# Designing a minibinder around a loop phenylalanine

A phenylalanine sits in a loop of the target, a TfoX N-terminal domain-containing protein from unclassified Armatimonadota, and offers its aromatic ring to a 68-residue helical binder. Every structure and binding outcome here is computed, not measured.

Target sequence: MPNDKAQIEAWMAQMNAHTPVRTRAMFGGHGFYAGDIFFALADDNHLYFKVDDSNRADFESHGMEPFVPWPGAAPMGYYPLPTAILNDPEELGVWMDAAIAVAEANKKPARPRKKKA

Starting binder: SSEKEKIVEKYFKLMKKKFEDFDEFLDKLTDEEFKNIKENFLIAAEDGDFDAMFYLFRRRYERIMERQ

The predicted pose of the binder on its target:
Amino acid sequence: MPNDKAQIEAWMAQMNAHTPVRTRAMFGGHGFYAGDIFFALADDNHLYFKVDDSNRADFESHGMEPFVPWPGAAPMGYYPLPTAILNDPEELGVWMDAAIAVAEANKKPARPRKKKA
Amino acid sequence: SSEKEKIVEKYFKLMKKKFEDFDEFLDKLTDEEFKNIKENFLIAAEDGDFDAMFYLFRRRYERIMERQ
């Protein structure tokens, strides 16, 4: 099912309340960017945030499971955003910042690692 | 232009390998849909998040192939 325009507009308003976000329609879904950082996507009227080991436990503690794009494929690094988080502006901002940080780290894989003494 | 065409060809070759009926999929597209698919592959190449774009492409592919 195509994303509902009213739903996309509502999500955009909620996310833009925290930080500037732009959206682009693509392949019948939508991508969401903070600056040039692609951190979220929407498909079939569900909103998904980018995830790695740093924030996975938060999503899984809310019962969320990652996308598996076809049988036998590895899970994608995207999870549905829990409704409870979407509806809490302070928590939404925290989870957005985490997803943006994950996406930013993956976009620049040559970024120097911090040394531990 | 020529660089963009090479990018689109690369993704078409990849999709043809992954989807058995890719030629039928292309035949079902309107001219506007075909243009949109090419533009989205260019975004995928620039954006660097190929997995997300591939997922969305697969969803679009399934919808088109099920269309009467």

That phenylalanine is the target's Phe27, which faces binder helices 3 and 4. Each variant is compared with the working design, the best one so far.

## Helix 3 and the loop that follows

Q: What happens when the binder takes the swap Asn40Tyr?

A: Predicted affinity decreases sharply. Asn40, in helix 3, rests against the target's Met26 and Phe27 and hydrogen-bonds to the Phe27 backbone. The variant cannot be placed reliably, but tyrosine is plausibly too bulky for so close an approach.

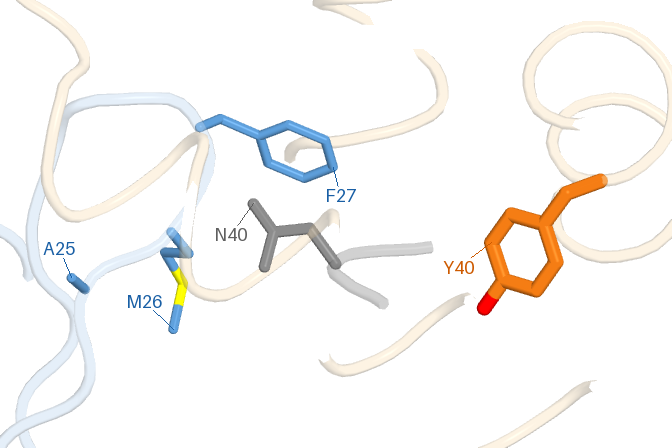
Asn40Tyr, overlaid on the earlier pose near target Ala25, Met26 and Phe27, with the old side chain gray, the new one orange and target residues blue. Throughout, dashed lines are the polar contacts of just the one model drawn; only those that persist from model to model count as bonds in the text.

Q: And Asn40Met?

A: Predicted affinity is lower, and the binding pose is uncertain. Methionine is flexible but lacks asparagine's polar amide, so the backbone hydrogen bond is probably lost.

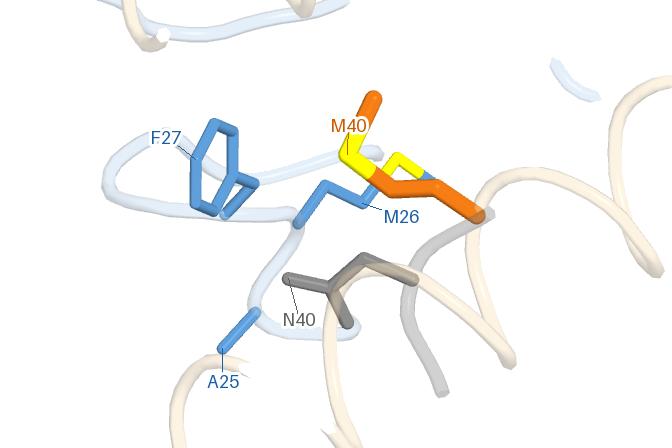
Asn40Met beside target Ala25, Met26 and Phe27.

Q: How does Asp49Glu fare, in the binder loop between helices 3 and 4?

A: Predicted affinity is essentially unchanged, and the starting design stays. Asp49 forms a salt bridge with the target's Lys50, hydrogen-bonds to its Tyr78 and touches its Phe38. The longer glutamate only grazes Phe38. The contacts do not explain this tolerance, though the negative charge is preserved.

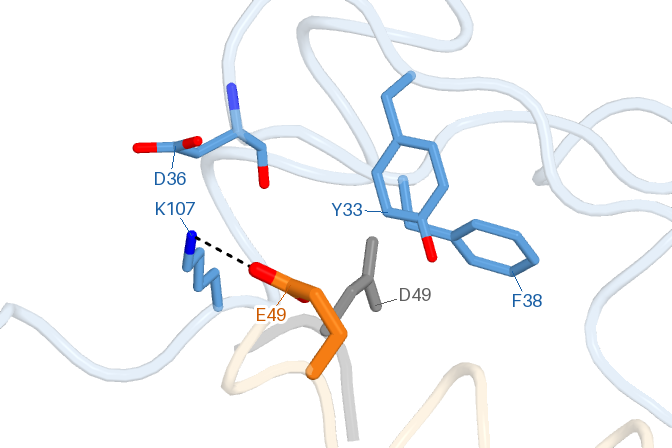
Asp49Glu, with the old binder overlaid on the new pose, near target Tyr33, Asp36, Phe38 and Lys107.

## Along helix 4

Q: What do Met53Gly and Arg59Ala do together?

A: Predicted affinity decreases, with no dependable pose to inspect. The binder's Met53 covers target Phe27, while its Arg59 forms salt bridges with target Asp43 and Asp44. Neither replacement can do the same work, and glycine may loosen the helix. Either swap could be responsible.

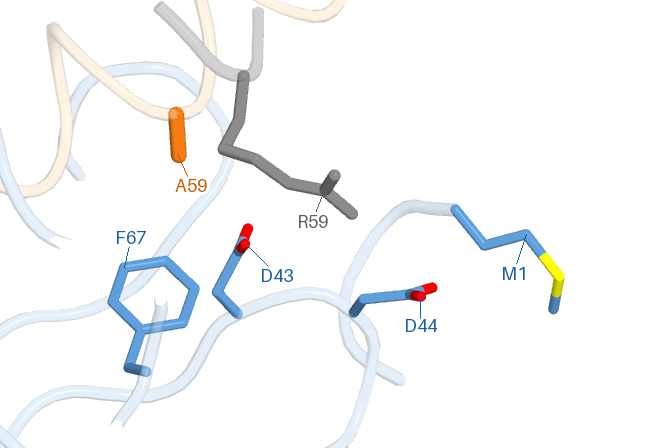
Arg59Ala near target Met1, Asp43, Asp44 and Phe67.

Q: What about Phe54Leu with Tyr55Val?

A: Predicted affinity is much higher, and this becomes the working design. The binder's Phe54 touches target Trp70, whereas Leu54 reaches both Trp70 and Met76. Val55 gives up tyrosine's hydrogen bond to target Asp43 and its contact with Pro69, but stays against Asp43, Phe67 and Met76 and adds Leu41.

The binder's Phe19 and Asp51 also gain contacts, with target Trp70 and Met76 respectively. Smaller aliphatic side chains may let the helix settle better on this largely nonpolar patch, though the credit belongs to the pair.

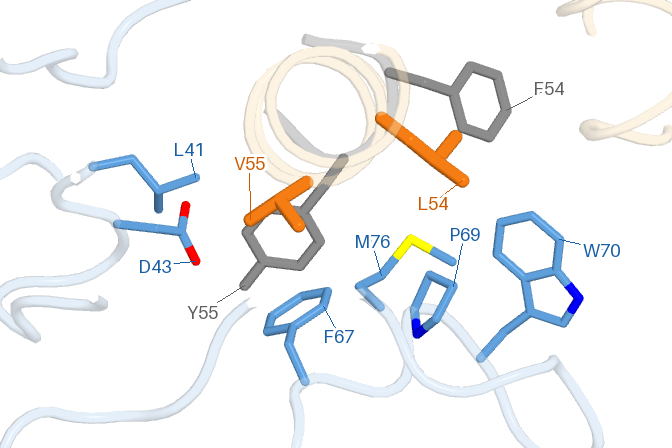
Tyr55Val and Phe54Leu among target Leu41, Asp43, Phe67, Pro69, Trp70 and Met76.

Q: How does the binder respond to Lys18Gln with Leu54His?

A: There is a large decrease in predicted affinity. In helix 1, Gln18 touches target Trp70 just as lysine does. His54 keeps target Met76 but loses Trp70. A polar ring may suit this greasy spot poorly, although neither swap is tested alone.

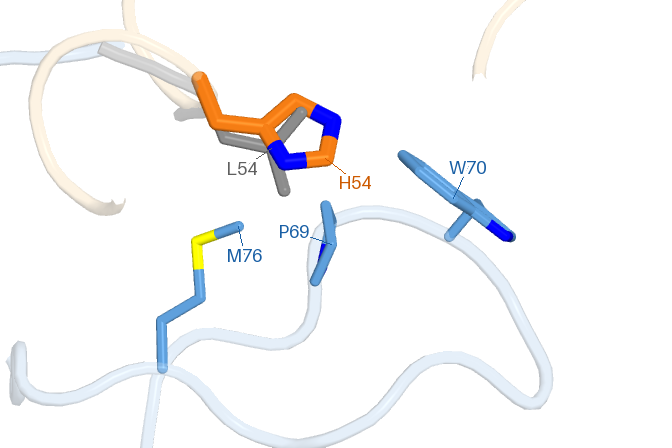
Leu54His beside target Pro69, Trp70 and Met76.

Q: What does Arg60Leu do?

A: Predicted affinity is lower. Both side chains lie against target Phe27, but the binder's Ile37 loses its contact with that ring. This may reflect a small shift in fit, though the contacts offer no firm explanation.

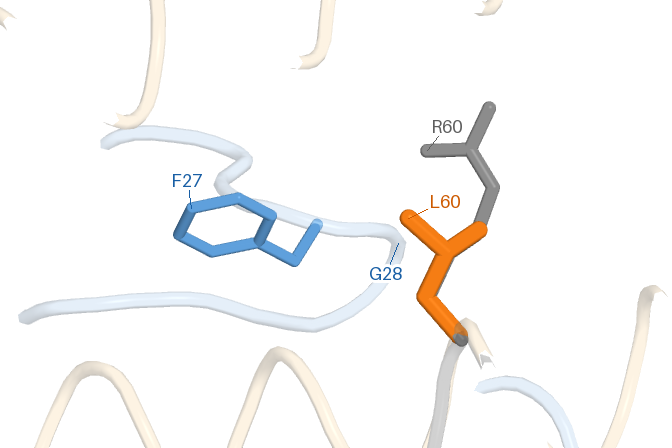
Arg60Leu near target Phe27 and Gly28.

## Across the target's strands and loops

Q: What follows from Ala44His with Arg58Lys?

A: Predicted affinity decreases steeply. Ala44, in binder helix 3, only brushes target Met26, while histidine presses against Met26 and Phe38. In helix 4, Lys58 keeps arginine's hydrogen bond to the target's Pro69 backbone and trades Phe67 for Trp70.

Meanwhile, the binder's Asp47 loses its hydrogen bond to target Tyr33, and its Ile43 leaves target Met26. Histidine may crowd its neighbours out of place, but the lysine could also contribute.

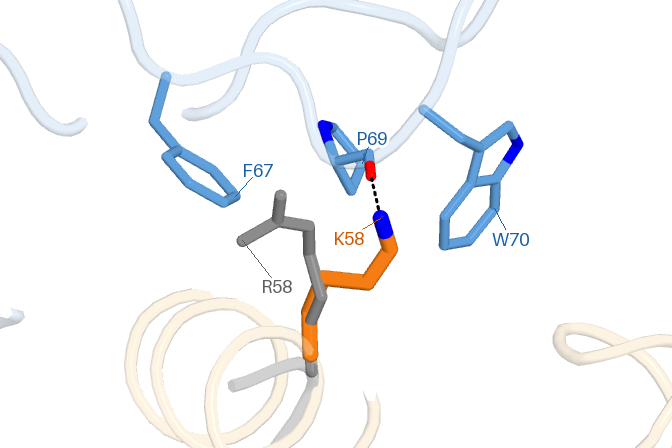
Arg58Lys beside target Phe67, Pro69 and Trp70.

Q: What is the effect of Phe41His in binder helix 3?

A: Predicted affinity is far lower. Phe41 helps enclose target Phe27, and the variant's placement is unresolved. Histidine is aromatic too, but smaller and more polar, so it probably makes a poorer wall around that ring.

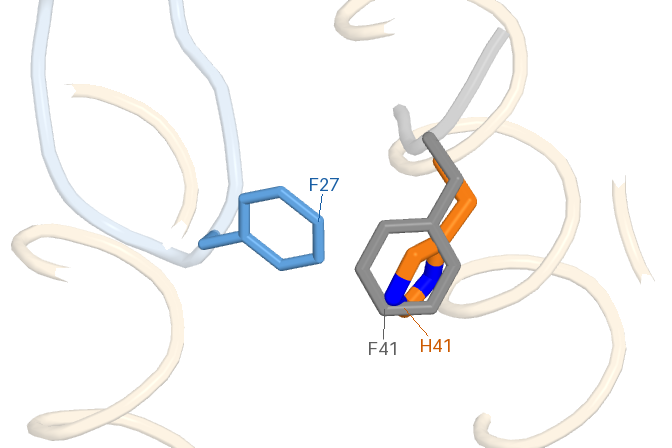
Phe41His next to target Phe27.

Q: How do Asp47Gln and Asp51Asn fare together?

A: The pair brings a large decrease in predicted affinity. At the end of binder helix 3, Gln47 keeps target Phe38 but loses aspartate's hydrogen bond to Tyr33. In helix 4, Asn51 keeps target Met76 but loses Tyr78 and a hydrogen bond to the Gly77 backbone. Neutral amides accept hydrogen bonds less strongly than carboxylates, which could matter at either position.

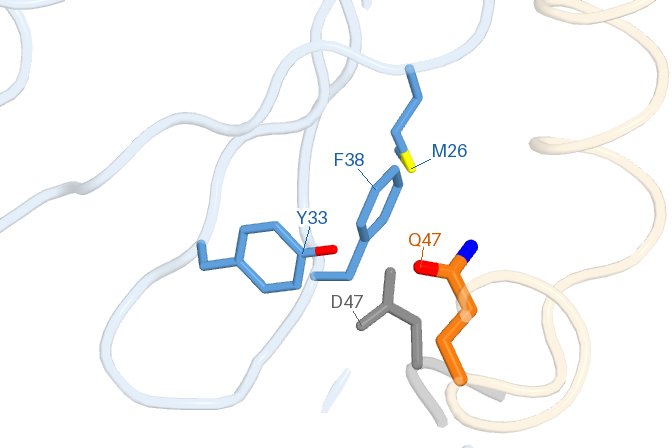
Asp47Gln near target Met26, Tyr33 and Phe38.

Q: And Asp47Met with Ala52Ser?

A: Predicted affinity is much lower. The binder's Met47 touches target Tyr33 without aspartate's hydrogen bond. Ser52, in helix 4, keeps alanine's contacts with target Phe38 and Tyr78 and adds a hydrogen bond to Tyr78, while the binder's Asp49 loses its own. Serine may simply displace an existing partner, but the two swaps cannot be separated.

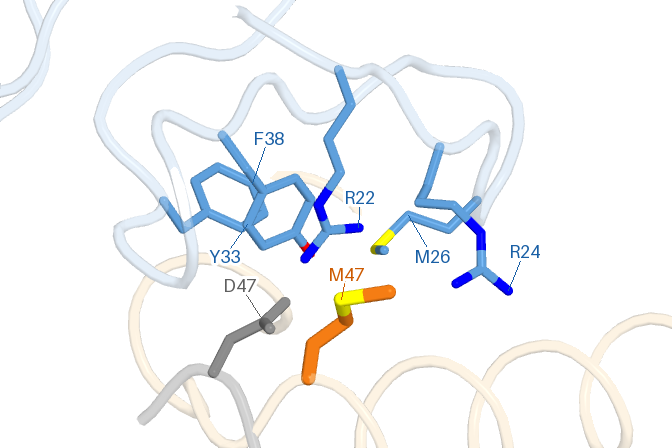
Asp47Met near target Arg22, Arg24, Met26, Tyr33 and Phe38.

## The Phe27 pocket and the polar rim

Q: What happens with Phe57Arg in binder helix 4?

A: Predicted affinity decreases greatly. Phe57 lies against target Phe27, and the variant yields no trustworthy pose. Arginine would bring a charge into what appears to be a nonpolar pocket.

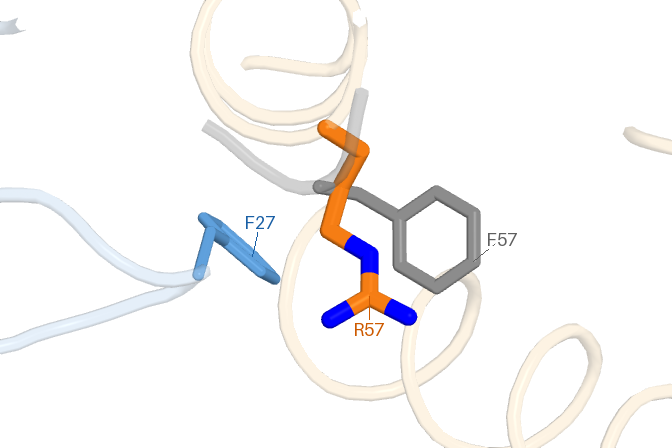
Phe57Arg next to target Phe27.

Q: What does Asp49Thr do in the binder's loop?

A: Predicted affinity is far lower. Thr49 touches target Phe38 but loses the salt bridge to Lys50 and the hydrogen bond to Tyr78. The binder's Asp51 picks up Lys50, apparently without making up the difference. Glutamate also loses those bonds yet is tolerated in the starting design, so negative charge may matter more than exact geometry.

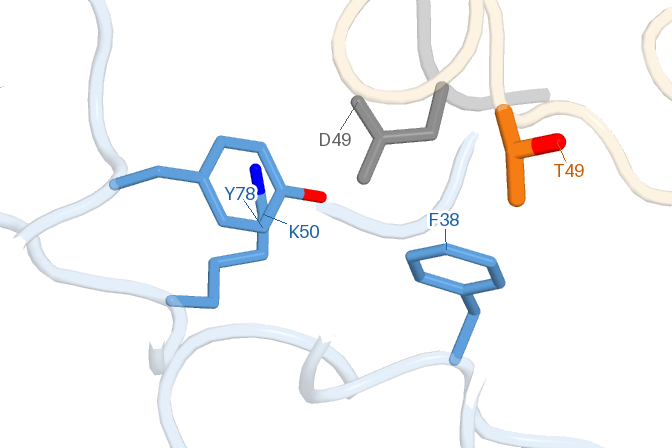
Asp49Thr near target Phe38, Lys50 and Tyr78.

Q: How about Phe57Tyr?

A: Predicted affinity decreases sharply, and the pose is in doubt. Tyrosine adds only a hydroxyl to the binder ring that meets target Phe27. Taken with the arginine result, this suggests little room for extra length or polarity.

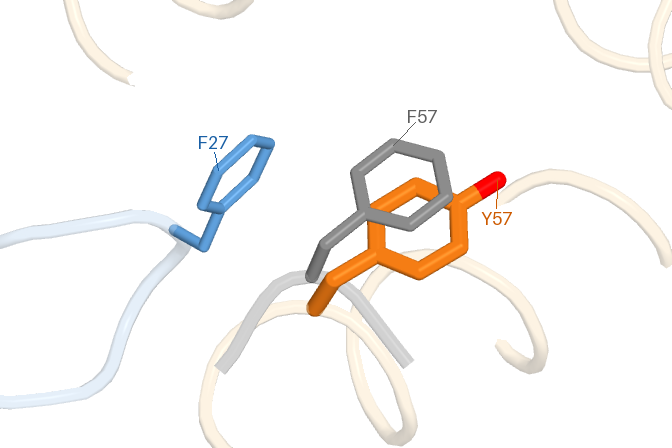
Phe57Tyr next to target Phe27.

Q: What comes of combining Asn40Asp with Arg60Leu?

A: Predicted affinity increases, and both swaps enter the working design. Asp40 retains asparagine's contacts with target Met26 and Phe27, including the backbone hydrogen bond, and Leu60 stays against Phe27. The binder's Arg63 gains a hydrogen bond to the Phe27 backbone, and its Arg59 reaches target Tyr48 and Phe67 while losing some contact with Asp44.

Arg60Leu alone lowers predicted affinity in the same design, so the gain probably comes from Asp40 or from the combination. Aspartate keeps the short, polar shape that tyrosine and methionine lack, and may accept the hydrogen bond more strongly.

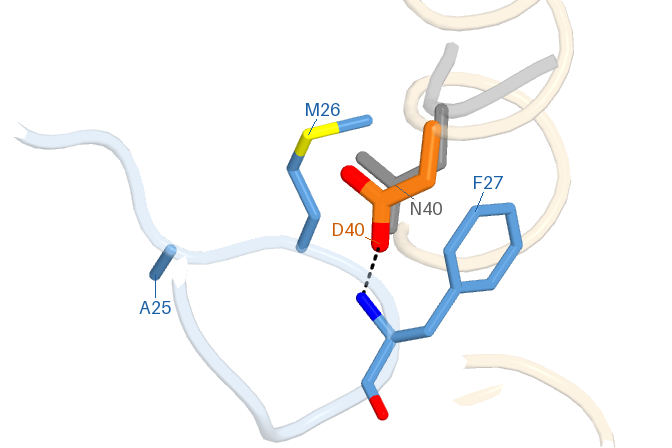
Asn40Asp beside target Ala25, Met26 and Phe27.

Q: What does Arg58Ser do in binder helix 4?

A: Predicted affinity is higher, and the swap is kept. Serine still touches target Pro69 but gives up arginine's backbone hydrogen bond there and its contact with Phe67. Next door, the binder's Arg59 gains a salt bridge to target Asp44 and loses its hydrogen bond to Tyr48. Removing a long, charged neighbour may free Arg59 to face the acidic patch.

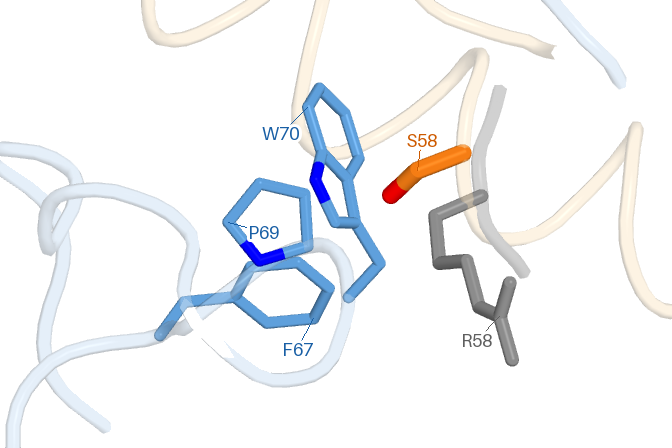
Arg58Ser beside target Phe67, Pro69 and Trp70.

## What this target wants

The best design overall carries Asn40Asp, Phe54Leu, Tyr55Val, Arg58Ser and Arg60Leu. Its predicted affinity is much higher than that of the starting binder, and its interface is modelled with confidence.

Final binder: SSEKEKIVEKYFKLMKKKFEDFDEFLDKLTDEEFKNIKEDFLIAAEDGDFDAMLVLFSRLYERIMERQ

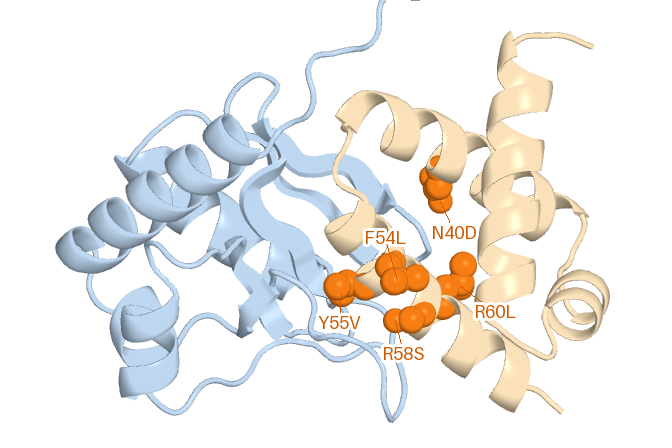
The final complex, with the target pale blue, the binder pale orange and side chains that differ from the start as orange spheres.

The predictions favor a nonpolar pocket around target Phe27, built from the binder's Phe41, Met53, Leu56 and Phe57, with a short hydrogen-bond acceptor at position 40. Leu60 is favored only alongside Asp40. Against the target's Leu41, Phe67, Trp70 and Met76, they favor the aliphatic pair Leu54 and Val55, with a small serine at binder position 58.

Around the rim, they favor negative charge at binder position 49, near target Lys50. Paired swaps give weaker support for keeping Asp47 and Asp51 as hydrogen-bond acceptors, Arg59 opposite target Asp43 and Asp44, and alanines at binder positions 44 and 52.

The predictions argue against large side chains at binder position 40, polar replacements for Phe41 or Phe57, and probably a polar ring at position 54.